# Substitutions in a nanobody modelled against a HigA family antidote protein

The target was a HigA family addiction module antidote protein.

Target sequence: MLQHAAHPGEVLKDELEELGITPTELARQIDVPANRMSQIIQGKRSITGDTALRLGHWFKTDPQFWMNLQAQFDLVAAQETAGETIQALPTRPTEQGASTQPR

Starting nanobody, numbered sequentially along the chain: QLQLVESGGGLVQPGGSLRLSCAASGFTSKKGYMAWVRQPHGKGLEYIAQILIKVNYPYYSDSVKGRFTISRDNAKNTLYLQMNSLKPEDTAMYYCAKSNSSTPFEKFYKGQGTQVTVSS

Predicted starting complex, target first:
């Protein structure tokens, strides 16, 4: 089953389209550089904690919303890039109850 | 035209489980969310769970967190709510909702609802 890996900037872009507000105007209102906002919308820049707080304040939503979307994107993107390689790596040894025969 | 048709409600004993379904049709955008909202008799709407369509990300209110699970079948365009450990205070009309906004309780559309009654 293929997981969708949309960047949180796509969610933000959709929301701005619904509200009829440009990324440039949002950037002005939350006091971030317009280039930073554009890069987020294009999926070239991550949403940081500072940006999430500014978005949360403006949208009157929990800033954790934006951080959660970024975290999900980061994990899915990493899984797509390196997931099989990572699954082949060892895991922490089990602390409990394993019976092994010494050699 | 947007249609939301809820089903799966009924009478259940405390501690029991139900699974609600919402058949959705008539939208082409992957913007925004689908959600479950409920209305206890004589009270206002309570937002309980949502899922963002584009990123498939769920969110729950504190009142149902850990007991209810929202999910969506993209191929069937169907929203589900698995309700476990039901309590009498979960008794309400349950509505499926759709919004083009990613923020809760902006403009949304809801169906006719399905009644859930939790009673001994």
């Amino acid at each position: 089953m293929l997981q969708h890996a949309a960047h949180p900037g796509e969610v933000l872009k959709d929301e701005l389209e619904e509200l009829g507000i440009t990324p440039t105007e949002l950037a002005r209102q939350i006091d971030v550089p317009a280039n930073r906002m554009s890069q987020i919308i294009q999926g070239k820049r991550s949403i940081t904690g500072d940006t999430a707080l500014r978005l949360g304040h403006w949208f009157k939503t929990d800033p954790q919303f934006w951080m959660n979307l970024q975290a999900q994107f980061d994990l899915v993107a990493a899984q797509e890039t390196a997931g099989e390689t990572i699954q082949a790596l060892p895991t922490r040894p089990t602390e409990q109850g394993a019976s092994t025969q010494p050699r | 035209q947007l249609q939301l048709v809820e089903s799966g409600g009924g009478l259940v004993q405390p501690g029991g489980s139900l699974r609600l379904s919402c058949a959705a049709s008539g939208f082409t955008s992957k913007k925004g969310y689908m959600a479950w909202v409920r209305q206890p008799h004589g009270k206002g709407l309570e937002y309980i769970a949502q899922i963002l369509i584009k990123v498939n990300y769920p969110y729950y209110s504190d009142s149902v967190k850990g007991r209810f699970t929202i999910s969506r079948d993209n191929a069937k365009n169907t929203l589900y709510l698995q309700m476990n450990s039901l309590k009498p205070e979960d008794t309400a009309m349950y509505y499926c909702a759709k919004s083009n906004s990613s923020t809760p309780f902006e403009k949304f559309y809801k169906g006719q609802g399905t009644q859930v009654t939790v009673s001994s």

Every structure and every effect described here came from a computed prediction, and none was measured.

## 1. Y57F

Y57F was expected to leave the strength of the complex about unchanged. The binder's Y57 had rested against target N68, L69 and Q72 and formed a hydrogen bond to N68. Phenylalanine, which is tyrosine without the hydroxyl, kept the packing and lost the bond. This suggested that the ring mattered more than its polar tip. The starting design remained the best so far.

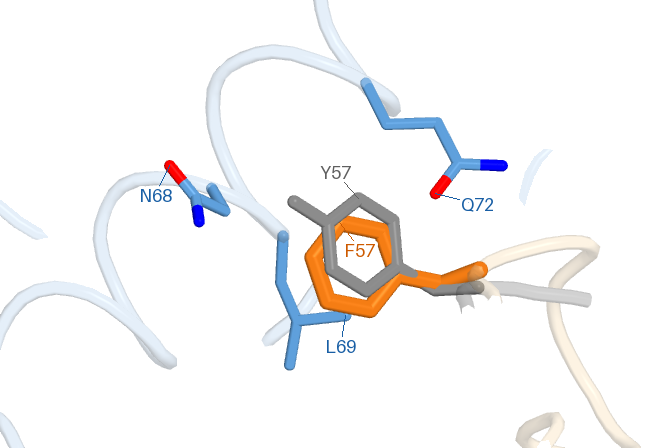
Y57F beside target N68, L69 and Q72, with the old side chain in gray, the new one in orange and the target's residues in blue. Each close-up shows one of several predicted models, with close polar atoms joined by dashes; only those that persist from model to model count as bonds in the text.

## 2. K54L

With K54L in place, the binder was predicted to bind the target less well. Its K54 had touched target A6 and formed a salt bridge with target D14. Leucine offers a hydrocarbon surface but cannot pair with a carboxylate, so the missing charge was a likely cause. The mutant could not be placed reliably on the target, and lysine stayed.

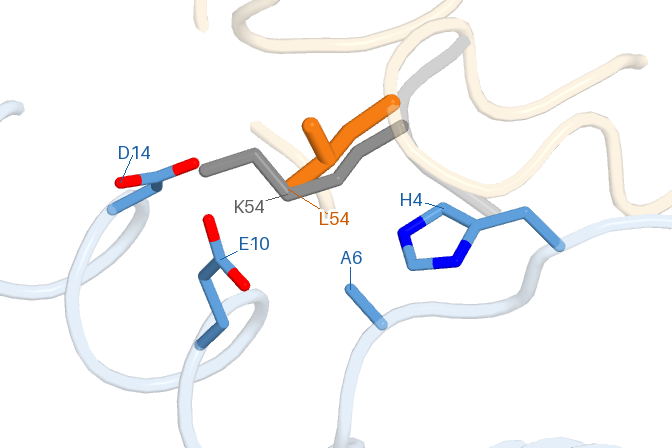
K54L shown with target H4, A6, E10 and D14.

## 3. Y57L

The Y57L mutant was predicted to bind about as well as the starting design. Like the tyrosine, the binder's L57 lay against target N68, L69 and Q72, although it could not hydrogen-bond to N68. An aromatic ring therefore seemed unnecessary, provided that a hydrophobic side chain covered the same patch. The substitution was not carried forward.

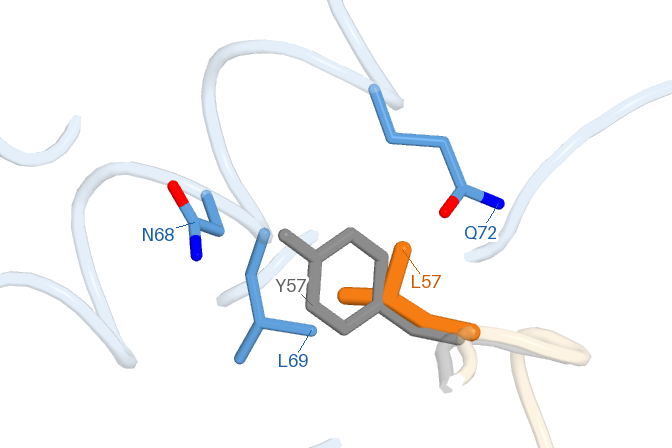
Y57L shown with target N68, L69 and Q72.

## 4. V55T

Carrying V55T, the binder was modelled as binding better than the starting design. Its V55 had contacted target A6, whereas T55 leaned on target L69, and both made a backbone hydrogen bond to target Q72. Elsewhere, the binder's K31 gained packing and a salt bridge with target E18.

Threonine has nearly the shape of valine, with a hydroxyl in place of a methyl group. The gain may have come from a small shift in how the binder sat, as well as from the local chemistry. This mutant became the best design so far.

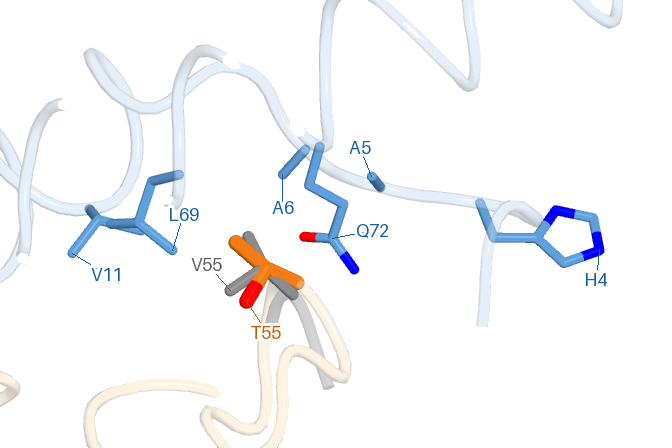
V55T among target H4, A5, A6, V11, L69 and Q72.

## 5. K54W

With K54W on the binder, predicted affinity fell far below that of the best design so far. The binder's K54 had run alongside target A6 and E10 and paired with target D14. No dependable bound arrangement emerged for tryptophan. As with leucine, the positive charge was gone, and the bulky, rigid ring may also have been hard to accommodate. Lysine was retained.

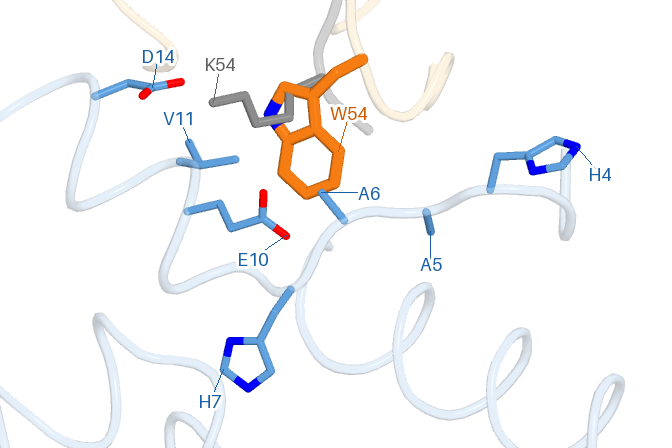
The K54W mutant laid onto the earlier design's pose, with nearby target residues including A6, E10 and D14.

## 6. N100I

Under N100I, computed binding to the target was impaired. The binder's N100, in the third antigen-binding loop, had sat against target E18, but the mutant's position on the target was uncertain. A polar amide is plausibly a better neighbour for glutamate than a branched hydrocarbon, which can screen the charge from water without offering a hydrogen bond. Asparagine was kept.

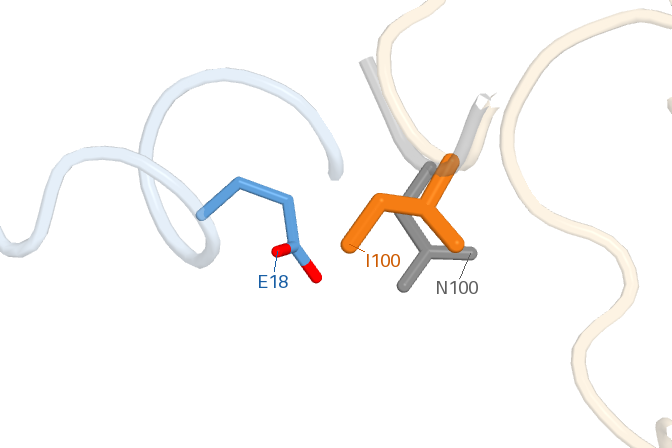
N100I next to target E18.

## 7. Y57G

Y57G was expected to weaken the complex greatly. In the best design so far, the binder's Y57 covered target N68, L69 and Q72, and with glycine there was no trustworthy model of the complex. Phenylalanine and leucine had preserved that cover, whereas glycine has no side chain to supply it and also loosens the backbone. Either effect could have contributed, and the substitution was dropped.

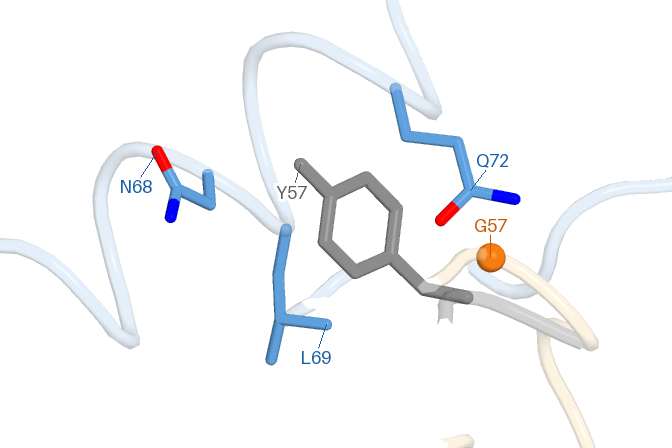
Y57G shown with target N68, L69 and Q72.

## 8. Y57V

With Y57V in place, the binder was predicted to bind worse. Its V57 still reached target L69 and Q72 but no longer touched N68, and its K31 lost both packing and the salt bridge with target E18. Valine is shorter than leucine and branches closer to the backbone. Hydrophobicity alone thus appeared insufficient without the reach to span this stretch of target helix. Tyrosine stayed.

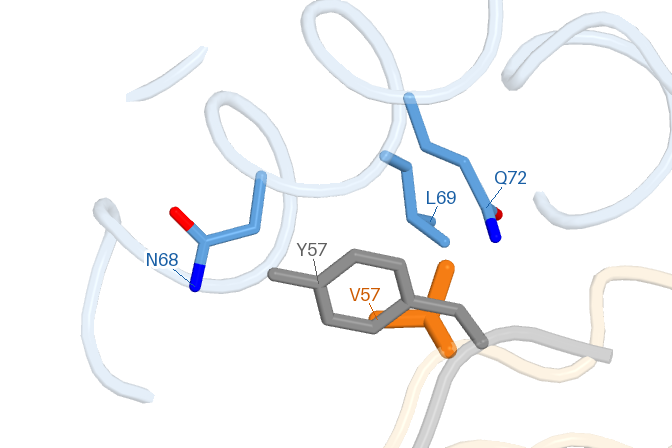
Y57V shown with target N68, L69 and Q72.

## 9. T103N

The T103N mutant was expected to bind about as well as the best design so far. The binder's T103 had rested on target F59 and T61, while N103 found no consistent partner. The hydrogen bond from binder S101 to target E15 also disappeared. The contacts did not explain why these losses cost so little. Threonine was retained.

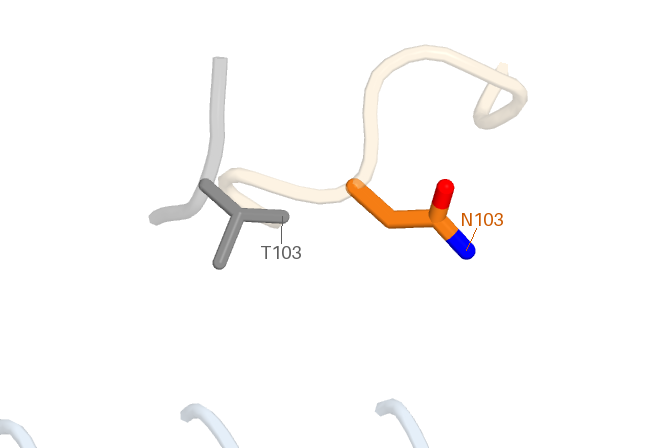
T103N with the old binder laid onto the new pose, where no target residue was close enough to draw.

## 10. T55L

Carrying T55L, the binder was modelled as binding far worse than the best design so far. Its T55 had touched target L69 and made a backbone hydrogen bond to target Q72, and the leucine mutant had no well-defined placement. A backbone bond requires a close approach, so the longer side chain may have held the partners apart. T55 stayed.

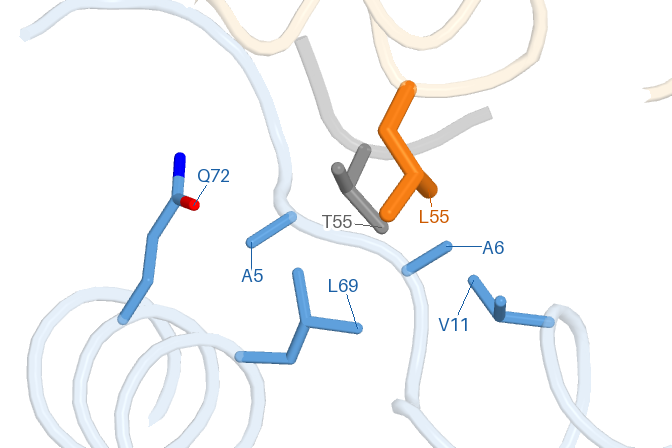
T55L among target A5, A6, V11, L69 and Q72.

## 11. S101P

With S101P on the binder, predicted affinity dropped sharply. The binder's S101 had formed a hydrogen bond to target E15, and how the proline mutant would sit remained unresolved. Proline has neither a hydroxyl nor a backbone NH to donate to a carboxylate, and its ring restricts the backbone. It probably removed the bond and may have distorted the loop, and it was not kept.

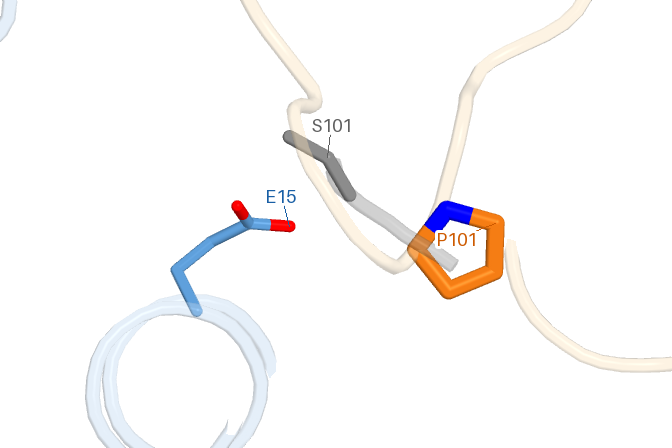
S101P next to target E15.

## 12. T103S

Under T103S, computed binding was roughly preserved. The binder's T103 had contacted target F59 and T61, whereas serine, which lacks the methyl group, only grazed target E15. The binder's Y57 also lost contact with target Q72. Together with T103N, this suggested that packing from position 103 contributed little. The best design so far still carried V55T alone.

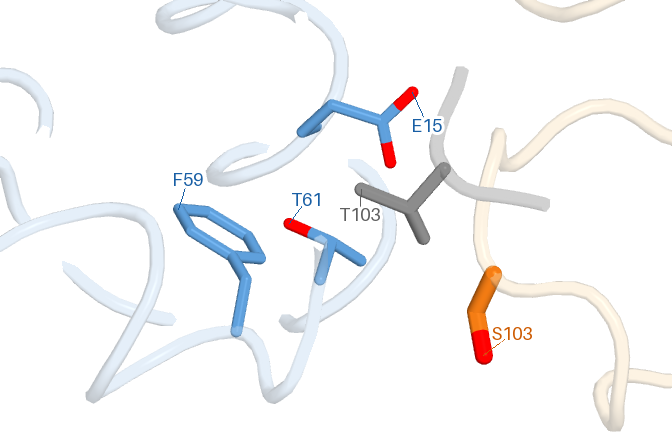
T103S shown with target E15, F59 and T61.

## 13. K31N

K31N was expected to weaken the complex severely. The binder's K31, in the first antigen-binding loop, had lain against target D14 and E18 and formed salt bridges with E17 and E18. The asparagine mutant yielded no reliable binding geometry. A long, positive side chain suits such a cluster of acids on a helix, and asparagine presumably lacked both the reach and the charge. Lysine remained.

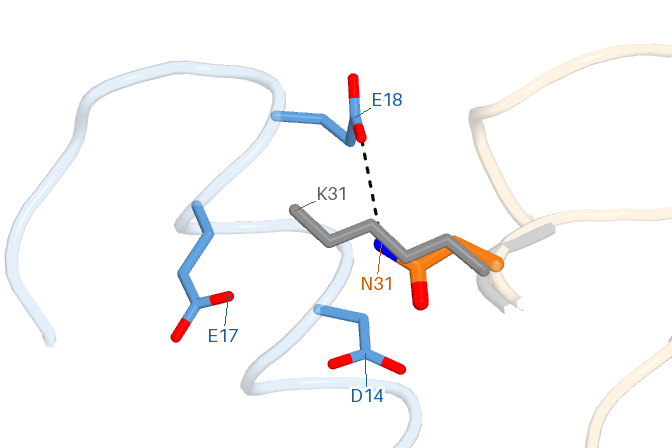
K31N shown with target D14, E17 and E18.

## 14. S101R

With S101R in place, the binder was predicted to bind the target better. Where its S101 had offered a hydrogen bond to target E15, R101 formed a salt bridge with that residue and lay along target E15 and L19. Arginine probably helped through both its charged tip, which complemented the acidic helix, and its long stem, which added packing. S101R joined V55T in the best design so far.

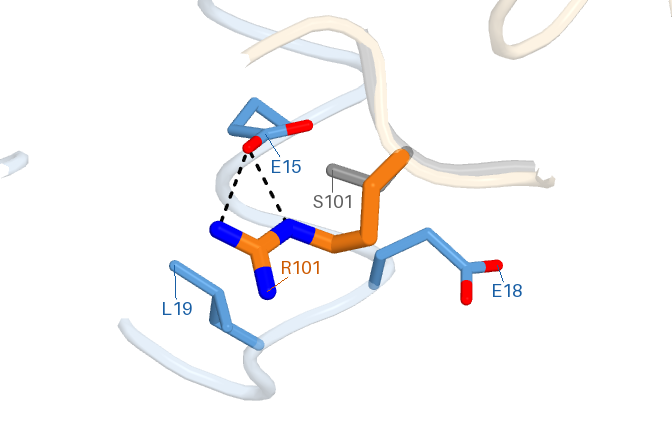
S101R shown with target E15, E18 and L19.

## 15. Y59I

The Y59I mutant was predicted to bind more tightly than the best design so far. The binder's Y59 had made no lasting contact with the target, but I59 settled against target F65. Elsewhere, binder S102 gained packing against target E15, while binder T103 lost a backbone hydrogen bond to it. A compact, branched hydrocarbon may have met the phenylalanine ring more readily than tyrosine could. Y59I was carried forward with V55T and S101R.

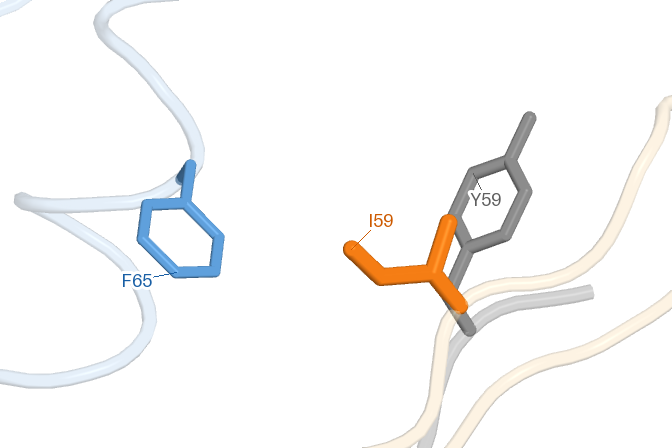
Y59I next to target F65.

## 16. Y57W

Carrying Y57W, the binder was modelled as binding far worse than the best design so far. Here its Y57 had contacted target N68 and L69 and hydrogen-bonded to N68. W57 touched N68 and Q72, losing L69 and the bond. Binder L52 also parted from target V11, and binder P104 from target F65, although binder T103 gained contact with F65.

These scattered changes suggested that the larger ring disturbed the fit across the hydrophobic surface. Position 57 seemed to have an upper size limit as well as a lower one, and tyrosine stayed.

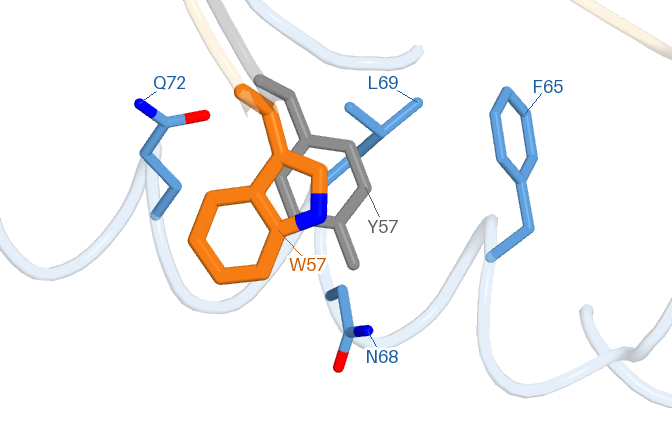
Y57W shown with target F65, N68, L69 and Q72.

## 17. T55V

With T55V restoring the binder's starting residue, predicted affinity decreased. Its T55 had touched target A6 and L69, whereas V55 touched A6 and V11, and the backbone hydrogen bond to target Q72 persisted. Binder K54 gained contact with target E10, but binder L52 lost target V11 and binder P104 lost target F65. Threonine thus outranked valine in both backgrounds, each time contacting L69, which may have helped seat the loop. T55 was kept.

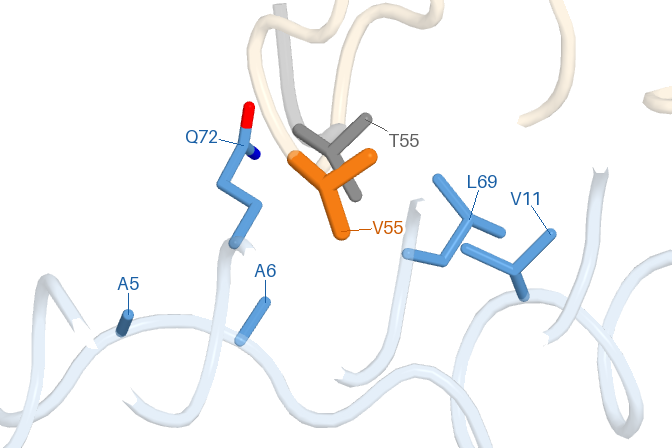
T55V among target A5, A6, V11, L69 and Q72.

## The best design and what the target favored

The best design overall carried V55T/Y59I/S101R. Its predicted binding ranked far above that of the starting design, and its interface was modelled with moderate confidence.

Final sequence: QLQLVESGGGLVQPGGSLRLSCAASGFTSKKGYMAWVRQPHGKGLEYIAQILIKTNYPIYSDSVKGRFTISRDNAKNTLYLQMNSLKPEDTAMYYCAKSNRSTPFEKFYKGQGTQVTVSS

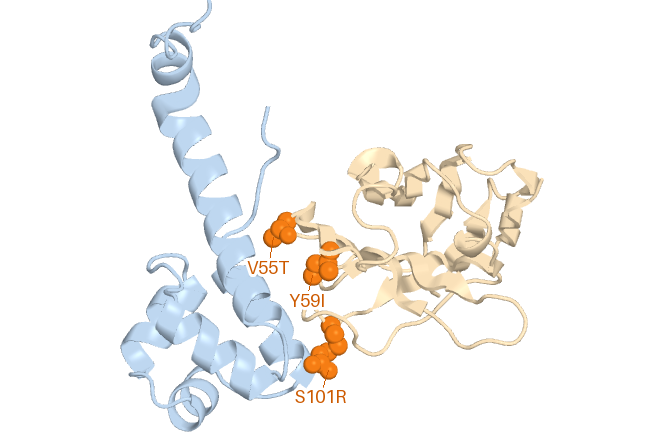
The whole final complex, with the target in pale blue, the binder in pale orange and the side chains that differ from the start as orange spheres.

The predictions favored long, positively charged side chains facing the target's acidic helix. Binder K31 paired with target E17 and E18, binder K54 with target D14, and binder R101 with target E15. Beside them, the polar N100 was preferred to isoleucine against target E18, and binder S102 made a backbone hydrogen bond to target E15.

They also favored well-sized hydrophobic groups over target V11, F65, N68 and L69, a surface covered by binder L52, Y57, I59 and P104. Isoleucine did better than tyrosine at binder position 59. At position 57, tyrosine, phenylalanine and leucine performed alike in the starting background, so coverage appeared more important than the hydroxyl. Position 55 did best with the small, polar threonine, which touched target L69 while keeping the backbone bond to target Q72. Position 103 accepted serine or asparagine with little change.

The binder changes to avoid, according to these predictions, were neutral replacements for K31 or K54, a hydrophobic residue such as isoleucine at 100, proline at 101, extra bulk at 55, and a side chain at 57 as small as glycine or valine or as large as tryptophan.